The target is the catalytic subunit of molybdopterin synthase from Aspergillus fumigatus.

Target sequence: MATQPPQDQTSTTPSLPPHLDPTTYPRILTSATHNIHLELTYSTLNPTVALEHTSSPAAGANVLFLGTTRDTFEGRAVSQLSYTSYPPLALKSLMSIATRAVEKFDLKGVYIAHRLGVVPISEASIVVAVSAGHRGMAWKAAEEVLEEVKEKVEIWKREEFVDGGMEWRENRERDAEGRILSSTEGGK

Starting minibinder: NLPDDIRQLVRQGSSEAQIIDIEVKKLLEEGGNDLTDEEIEEYRGVVRDITAEISIEVALQEALENQ

The two are predicted to dock like this:
């Protein structure tokens, strides 16, 4: 049995807008000088690839962070998160962050990938891997890189709730005044 | 940050077209001089999508508050 229909006509289904067209992804920016790999993708993230990238004979420490979708936000059940981005600026912002981190912490490699679109419960939205000669700088770098990515990079998240509600918000865990977001029922 | 800016503009009654124009102007003022026309159009699409969803969010919130 043929597994594909005939291709005698173009589909009348509207194509996705360019910013959502998965055929233009992954969007990748690299630096060979600093051993940096930055990626925006609609595909599932692969932490093993990140660790292989940062591996180096000069690195005695590798730190990996996975940001995964939790099943609750402010007391409400979350069904999924979705992410959108403006890659021309997001990749530039990521490169600025990564380059500065390599120079500040003497990192041997940096791998940052962020998943776009729907990220189901327990699946990873972000992978950050960094390597350094020793663990102290690797841990400090991983924390600083992640914090700057969430604060500065042009990636935005939307919570979709089991009860059918949805909200767009920035990719940070607190607002511009530094307040931790509280439960909707707790209204702070 | 883009969603909060859009939410404020929606609450103020700005149209989708007005919001897109405002956010594109901000993009270009903040050093978008090296962006191609295609990249600027991509940004318009991003702003349009977020605005459409935030408009629904705000309308639903207001309907729930008025029941």
């Amino acid at each position: 049995m043929a597994t594909q229909p005939p291709q005698d006509q173009t589909s009348t289904t509207p194509s996705l807008p360019p910013h959502l067209d998965p055929t233009t992804y992954p969007r990748i920016l690299t630096s060979a000088t600093h051993n940096i790999h930055l990626e925006l993708t609609y595909s599932t993230l692969n932490p093993t690839v990140a660790l292989e990238h940062t591996s180096s004979p000069a690195a005695g420490a590798n730190v990996l962070f996975l940001g995964t979708t939790r099943d609750t936000f402010e007391g409400r059940a979350v069904s999924q998160l979705s992410y959108t981005s403006y890659p021309p600026l997001a990749l530039k912002s990521l490169m600025s962050i990564a380059t500065r981190a390599v120079e500040k912490f003497d990192l041997k490699g940096v791998y940052i990938a962020h998943r776009l679109g729907v990220v189901p419960i327990s699946e990873a939205s972000i992978v950050v891997a960094v390597s350094a000669g020793h663990r102290g700088m690797a841990w400090k770098a991983a924390e600083e890189v992640l914090e700057e990515v969430k604060e500065k990079v042009e990636i935005w998240k939307r919570e979709e709730f089991v009860d059918g509600g949805m909200e767009w918000r920035e990719n940070r865990e607190r607002d511009a005044e530094g307040r931790i977001l509280s439960s909707t029922e707790g209204g702070k | 940050n883009l969603p909060d800016d859009i939410r404020q503009l929606v609450r103020q009654g700005s149209s989708e077209a007005q919001i897109i124009d405002i956010e594109v102007k901000k993009l270009l003022e903040e050093g978008g001089n090296d962006l191609t026309d295609e990249e600027i159009e991509e940004y318009r699409g991003v702003v349009r999508d977020i605005t459409a969803e935030i408009s629904i969010e705000v309308a639903l919130q207001e309907a729930l508050e008025n029941q």

All structures, and all judgments of whether an edit strengthens, weakens or preserves binding, are computed rather than measured.

## Trial 1: L35I, I50L, E57H

Versus the incumbent (the best design so far, here the starting one), the L35I/I50L/E57H variant is predicted to bind worse. The binder's loop residue Leu35 rests against target Tyr86, whereas Ile35 only grazes it. In helix 3, Leu50 trades target Thr84 for Trp156, and His57 replaces a charge repulsion with a hydrogen bond to target Glu167. Looser loop packing may be the cost, but the edits are not separated.

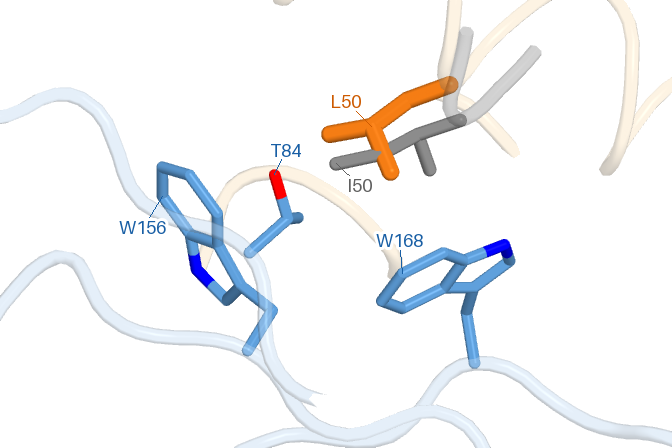
The I50L edit, with the old side chain in gray, the new in orange, and target Thr84, Trp156 and Trp168 in blue. In every panel, a dashed line is a polar contact in that particular model; the text follows the consensus of the predictions, so the two can differ.

## Trial 2: G31H, Y43L, I50L

The G31H/Y43L/I50L variant is expected to bind the target worse. His31, in binder helix 2, gains hydrogen bonds to target Ser93 and Glu154, and Leu50 behaves as before. Leu43 in helix 3 still meets target Tyr86, but binder Leu27 loses both Tyr86 and Leu89. An aromatic ring at position 43 may help organize this patch.

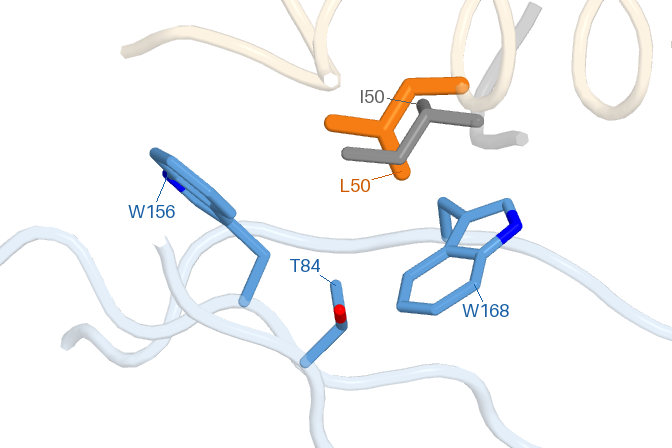
The I50L edit beside target Thr84, Trp156 and Trp168.

## Trial 3: L2V, E39W, E53Y

Against the incumbent, the L2V/E39W/E53Y variant loses heavily on predicted affinity. It cannot be placed reliably on the target, so only the old contacts offer clues. Binder Leu2 lies against target Trp156, binder Glu39 against target Pro88, and binder Glu53 bonds to target Arg158 and Trp168. Tyrosine cannot keep the salt bridge to Arg158, which is one plausible cause.

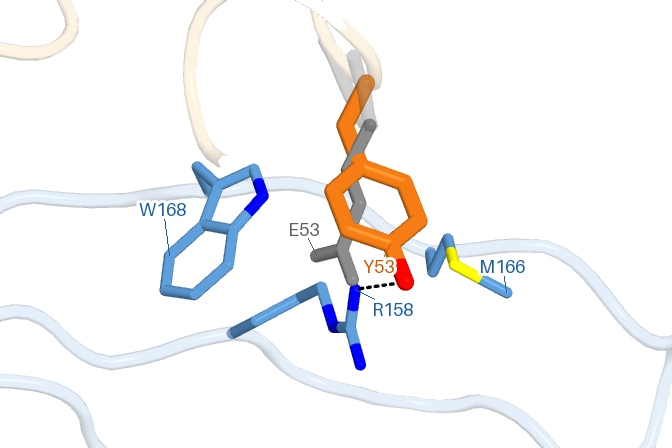
The E53Y edit with target Arg158, Met166 and Trp168.

## Trial 4: N1S, Y43F

Combining N1S and Y43F makes no appreciable difference to predicted binding. The binder's Ser1 keeps the hydrogen bond to target Glu170, and its Phe43 keeps the contact with target Tyr86, suggesting that the hydroxyl of Tyr43 is dispensable. The starting design remains the incumbent.

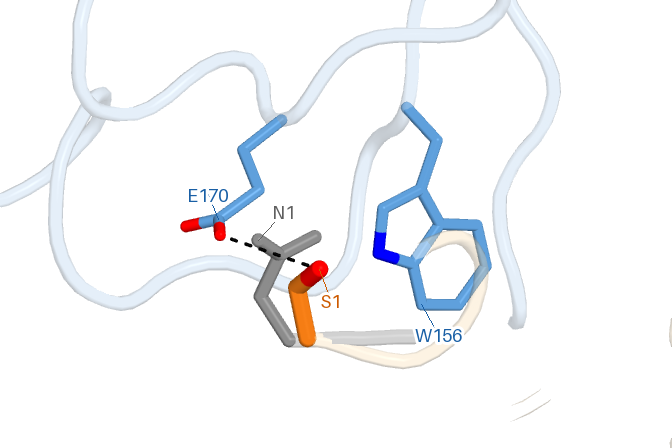
The N1S edit with target Trp156 and Glu170.

## Trial 5: R7V, G45W, E57K

The computed affinity of the R7V/G45W/E57K variant, set against the incumbent, comes out even. Lys57 forms a salt bridge with target Glu167 but approaches the like-charged Arg169. Val7 gives up a hydrogen bond to the backbone of target Trp168, while Trp45 exchanges one with target His19 for contact with Pro17. Gains and losses may cancel, and no edit is kept.

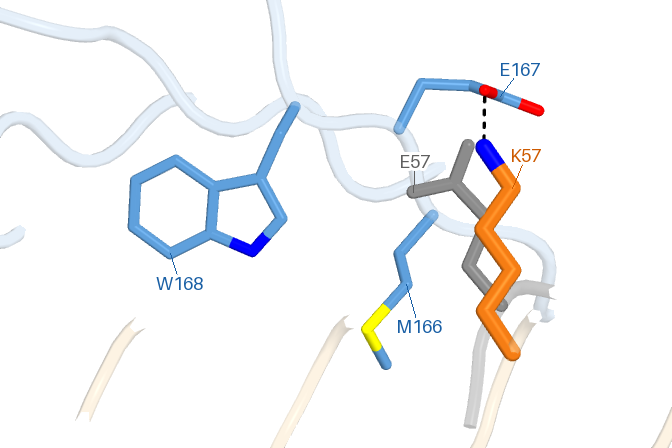
The E57K edit with target Met166, Glu167 and Trp168.

## Trial 6: R7Y, E42Y, Y43V

With R7Y, E42Y and Y43V in place, predicted binding is far weaker than for the incumbent, and no dependable complex emerges. In the incumbent, Glu42 lies against target His19 and Tyr86 and pairs with Arg27. Removing its charge could be costly, as could losing the binder's ring at position 43 or its Arg7 hydrogen bond.

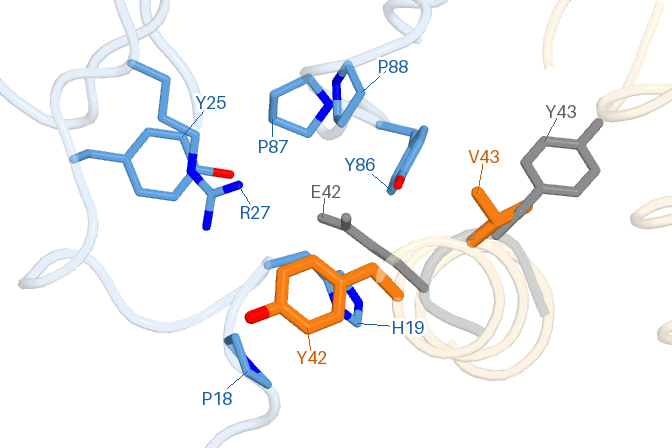
The E42Y and Y43V edits with target residues including His19, Arg27 and Tyr86.

## Trial 7: L35F, Y43F

Versus the incumbent, the L35F/Y43F variant is predicted to bind about equally well. Phe35 extends the binder loop's contact from target Tyr86 to Pro88 and Leu89, and Phe43 stays against Tyr86. Elsewhere, binder Ile50 parts from target Thr84. The broader loop contact brings no net gain here, so the incumbent stands.

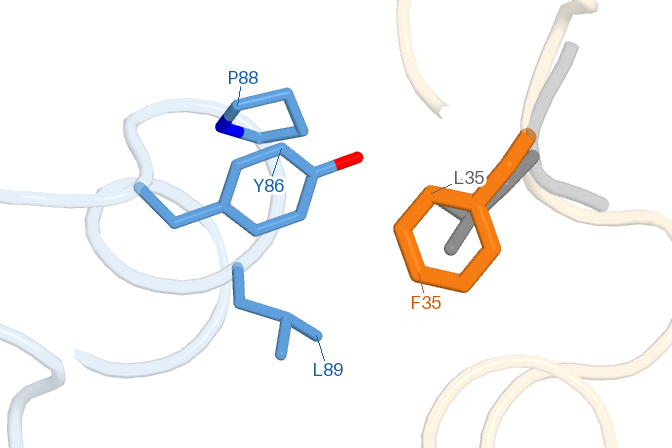
The L35F edit with target Tyr86, Pro88 and Leu89.

## Trial 8: G45S, I50R

The G45S/I50R variant is expected to bind the target far worse. Ile50 sits against target Thr84 and Trp168, whereas Arg50 hydrogen-bonds to target Ser183. Ser45 meets target Pro17 instead of His19. The whole binder shifts, and its Leu27 leaves target Tyr86 and Leu89. A likely explanation is that a long, charged side chain cannot settle into the largely nonpolar site around position 50.

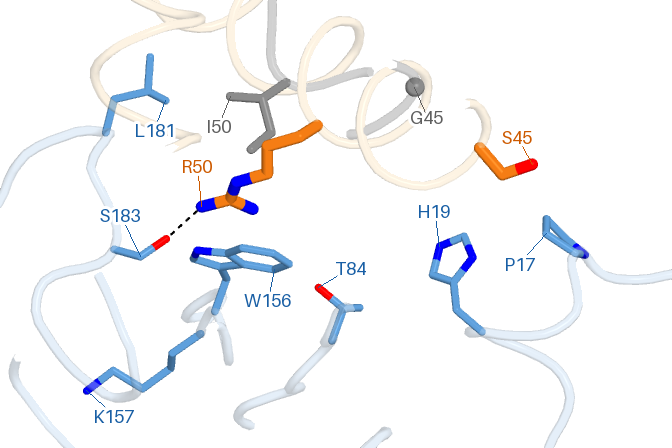
The I50R and G45S edits with target residues including Pro17, His19, Thr84 and Ser183.

## Trial 9: D4N, G31N

Against the incumbent, the D4N/G31N variant wins on predicted affinity. Asn31 reaches from helix 2 to target Leu89, where glycine makes no lasting contact. Neither Asp4 nor Asn4, in helix 1, engages the target steadily, although removing a negative charge might help near target Glu170. Either edit could be responsible, and both pass into the new incumbent.

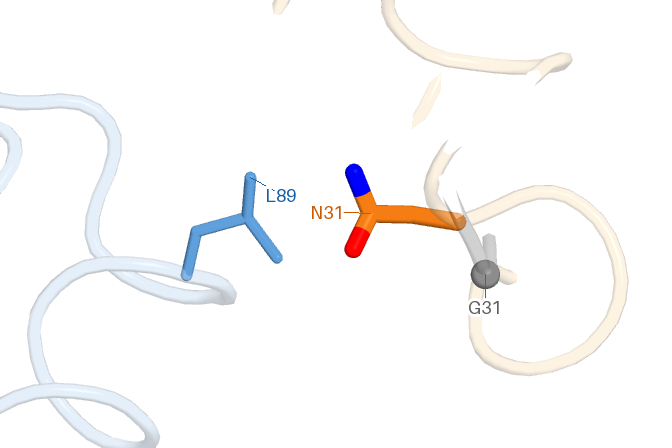
The G31N edit with target Leu89.

## Trial 10: L2K, L60S

Together, L2K and L60S are predicted to impair binding. Lys2 abandons the hydrophobic contact with target Trp156 for a salt bridge to Glu170, close to the target's positive Arg172. This looks like a poor exchange. Binder position 60 has no stable target contact in either form, though serine could make helix 3 less stable.

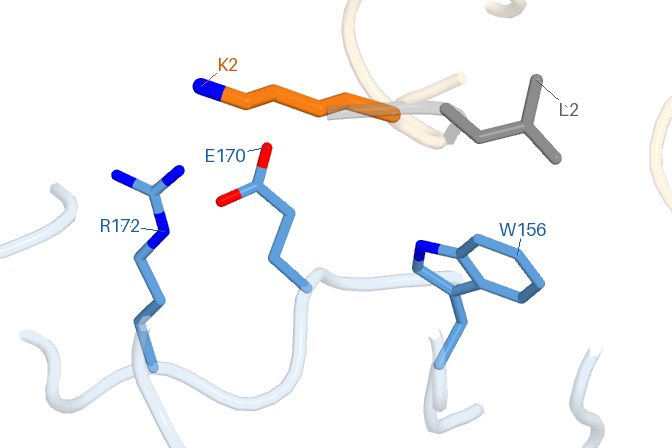
The L2K edit with target Trp156, Glu170 and Arg172.

## Trial 11: Y43F, D49F, I50L

The modelled affinity of the Y43F/D49F/I50L variant comes out ahead of the incumbent's. Asp49 in helix 3 hydrogen-bonds to target His19, whereas Phe49 lies against target Leu20 and Trp168. Phe43 and Leu50 preserve contacts with target Tyr86 and Trp168, respectively. Burial of nonpolar surface by Phe49 is an attractive explanation, but no variant tests it alone. All three edits are carried forward.

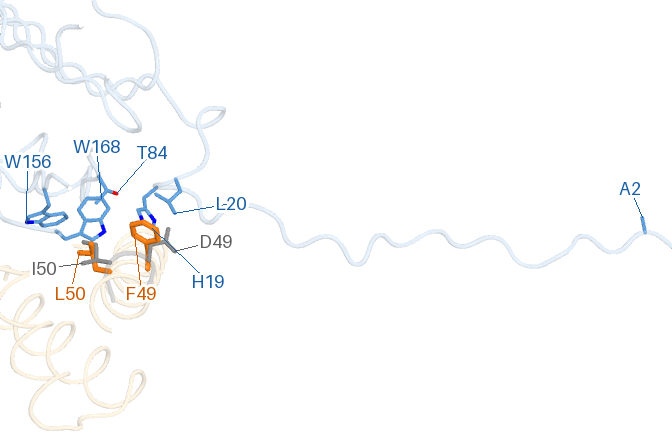
The D49F and I50L edits with target residues including His19, Leu20, Trp156 and Trp168.

## Trial 12: E42Y, F43L

With E42Y and F43L in place, computed binding is far weaker than for the incumbent, and the binder's placement becomes uncertain. As in trial 6, the edits remove both the charge that pairs with target Arg27 and the ring beside target Tyr86. Binder Arg7 is unchanged this time, which points to positions 42 and 43 without distinguishing between them.

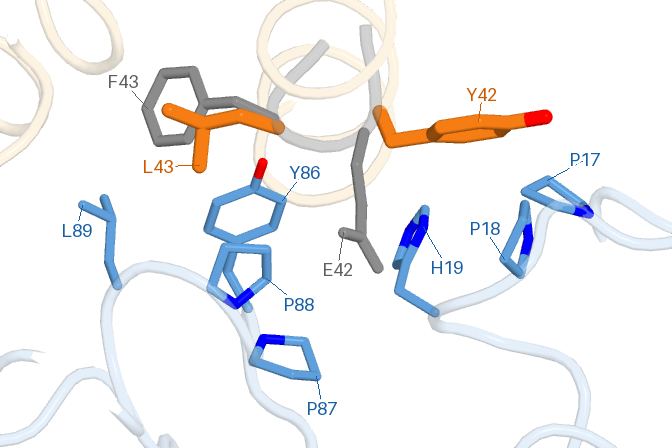
The E42Y and F43L edits with target residues including Pro18, His19 and Tyr86.

## Trial 13: N1S, L35F

Versus the incumbent, the N1S/L35F variant is predicted to bind slightly better. Ser1 maintains the hydrogen bond to target Glu170. The incumbent's Leu35 only skims the target, whereas Phe35 settles against Tyr86, Pro88 and Leu89, although binder Leu27 and Asn31 lose touch with Leu89. Both edits appear in earlier ties, so their value may depend on the surrounding sequence. Both are kept.

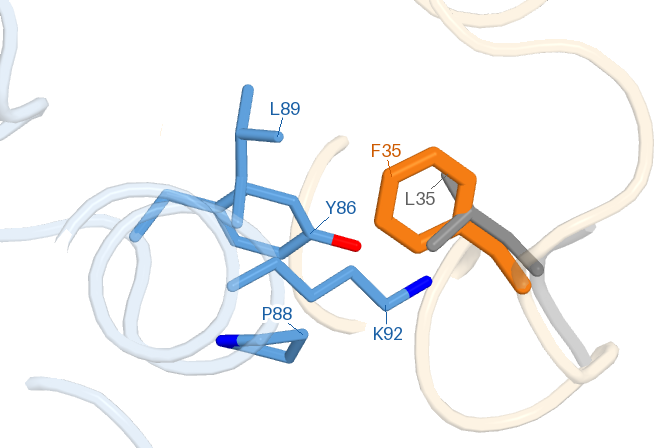
The L35F edit with target Tyr86, Pro88, Leu89 and Lys92.

## Trial 14: N4H, L50F

Introducing N4H and L50F leaves predicted binding about the same. Phe50 adds target Thr84 to leucine's contacts with Trp156 and Trp168. However, His4 lacks the hydrogen bond that Asn4 now makes to target Glu170, and binder Ser1 and Arg7 also lose hydrogen bonds. Extra packing may offset the polar losses, and the incumbent stays.

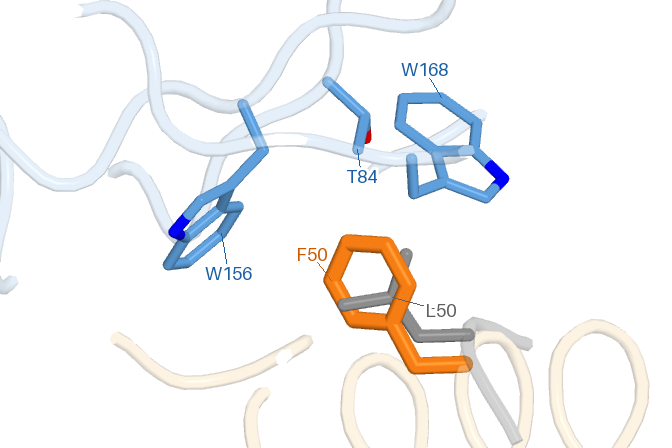
The L50F edit with target Thr84, Trp156 and Trp168.

## The resulting design

The best design is that of trial 13, which carries N1S, D4N, G31N, L35F, Y43F, D49F and I50L. It ranks far above the start in predicted binding, and its interface is modelled with confidence.

Final sequence: SLPNDIRQLVRQGSSEAQIIDIEVKKLLEENGNDFTDEEIEEFRGVVRFLTAEISIEVALQEALENQ

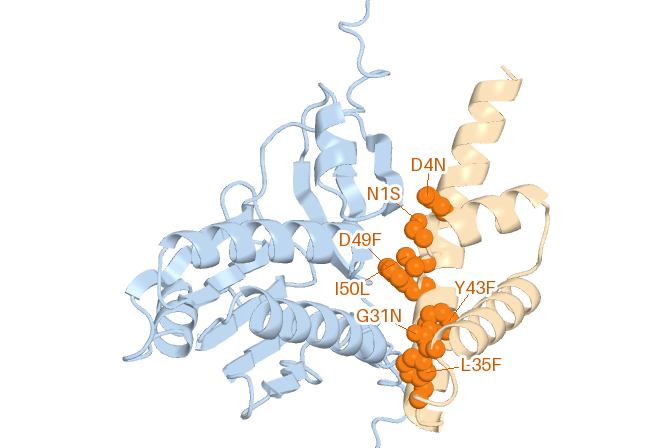
The final complex, with the target in pale blue, the binder in pale orange and side chains that differ from the start as orange spheres.

## What the target wants

The predictions favor a binder that covers two aromatic patches. Target Trp156 and Trp168 take nonpolar side chains from binder Leu2, Pro3, Phe49 and Leu50, with room for phenylalanine at position 50. Target Tyr86 takes binder Leu27 and an aromatic ring at position 43, with perhaps a small benefit from another at 35. Binder Val46 spans both patches.

Around these, the favored designs keep binder Glu42 and Glu53 paired with target Arg27 and Arg158, and small polar residues at positions 1 and 4 beside target Glu170. The predictions argue against positive charge at binder positions 2 and 50, tyrosine at 42 or 53, and a smaller aliphatic residue at 43, although each warning rests on edits made in combination.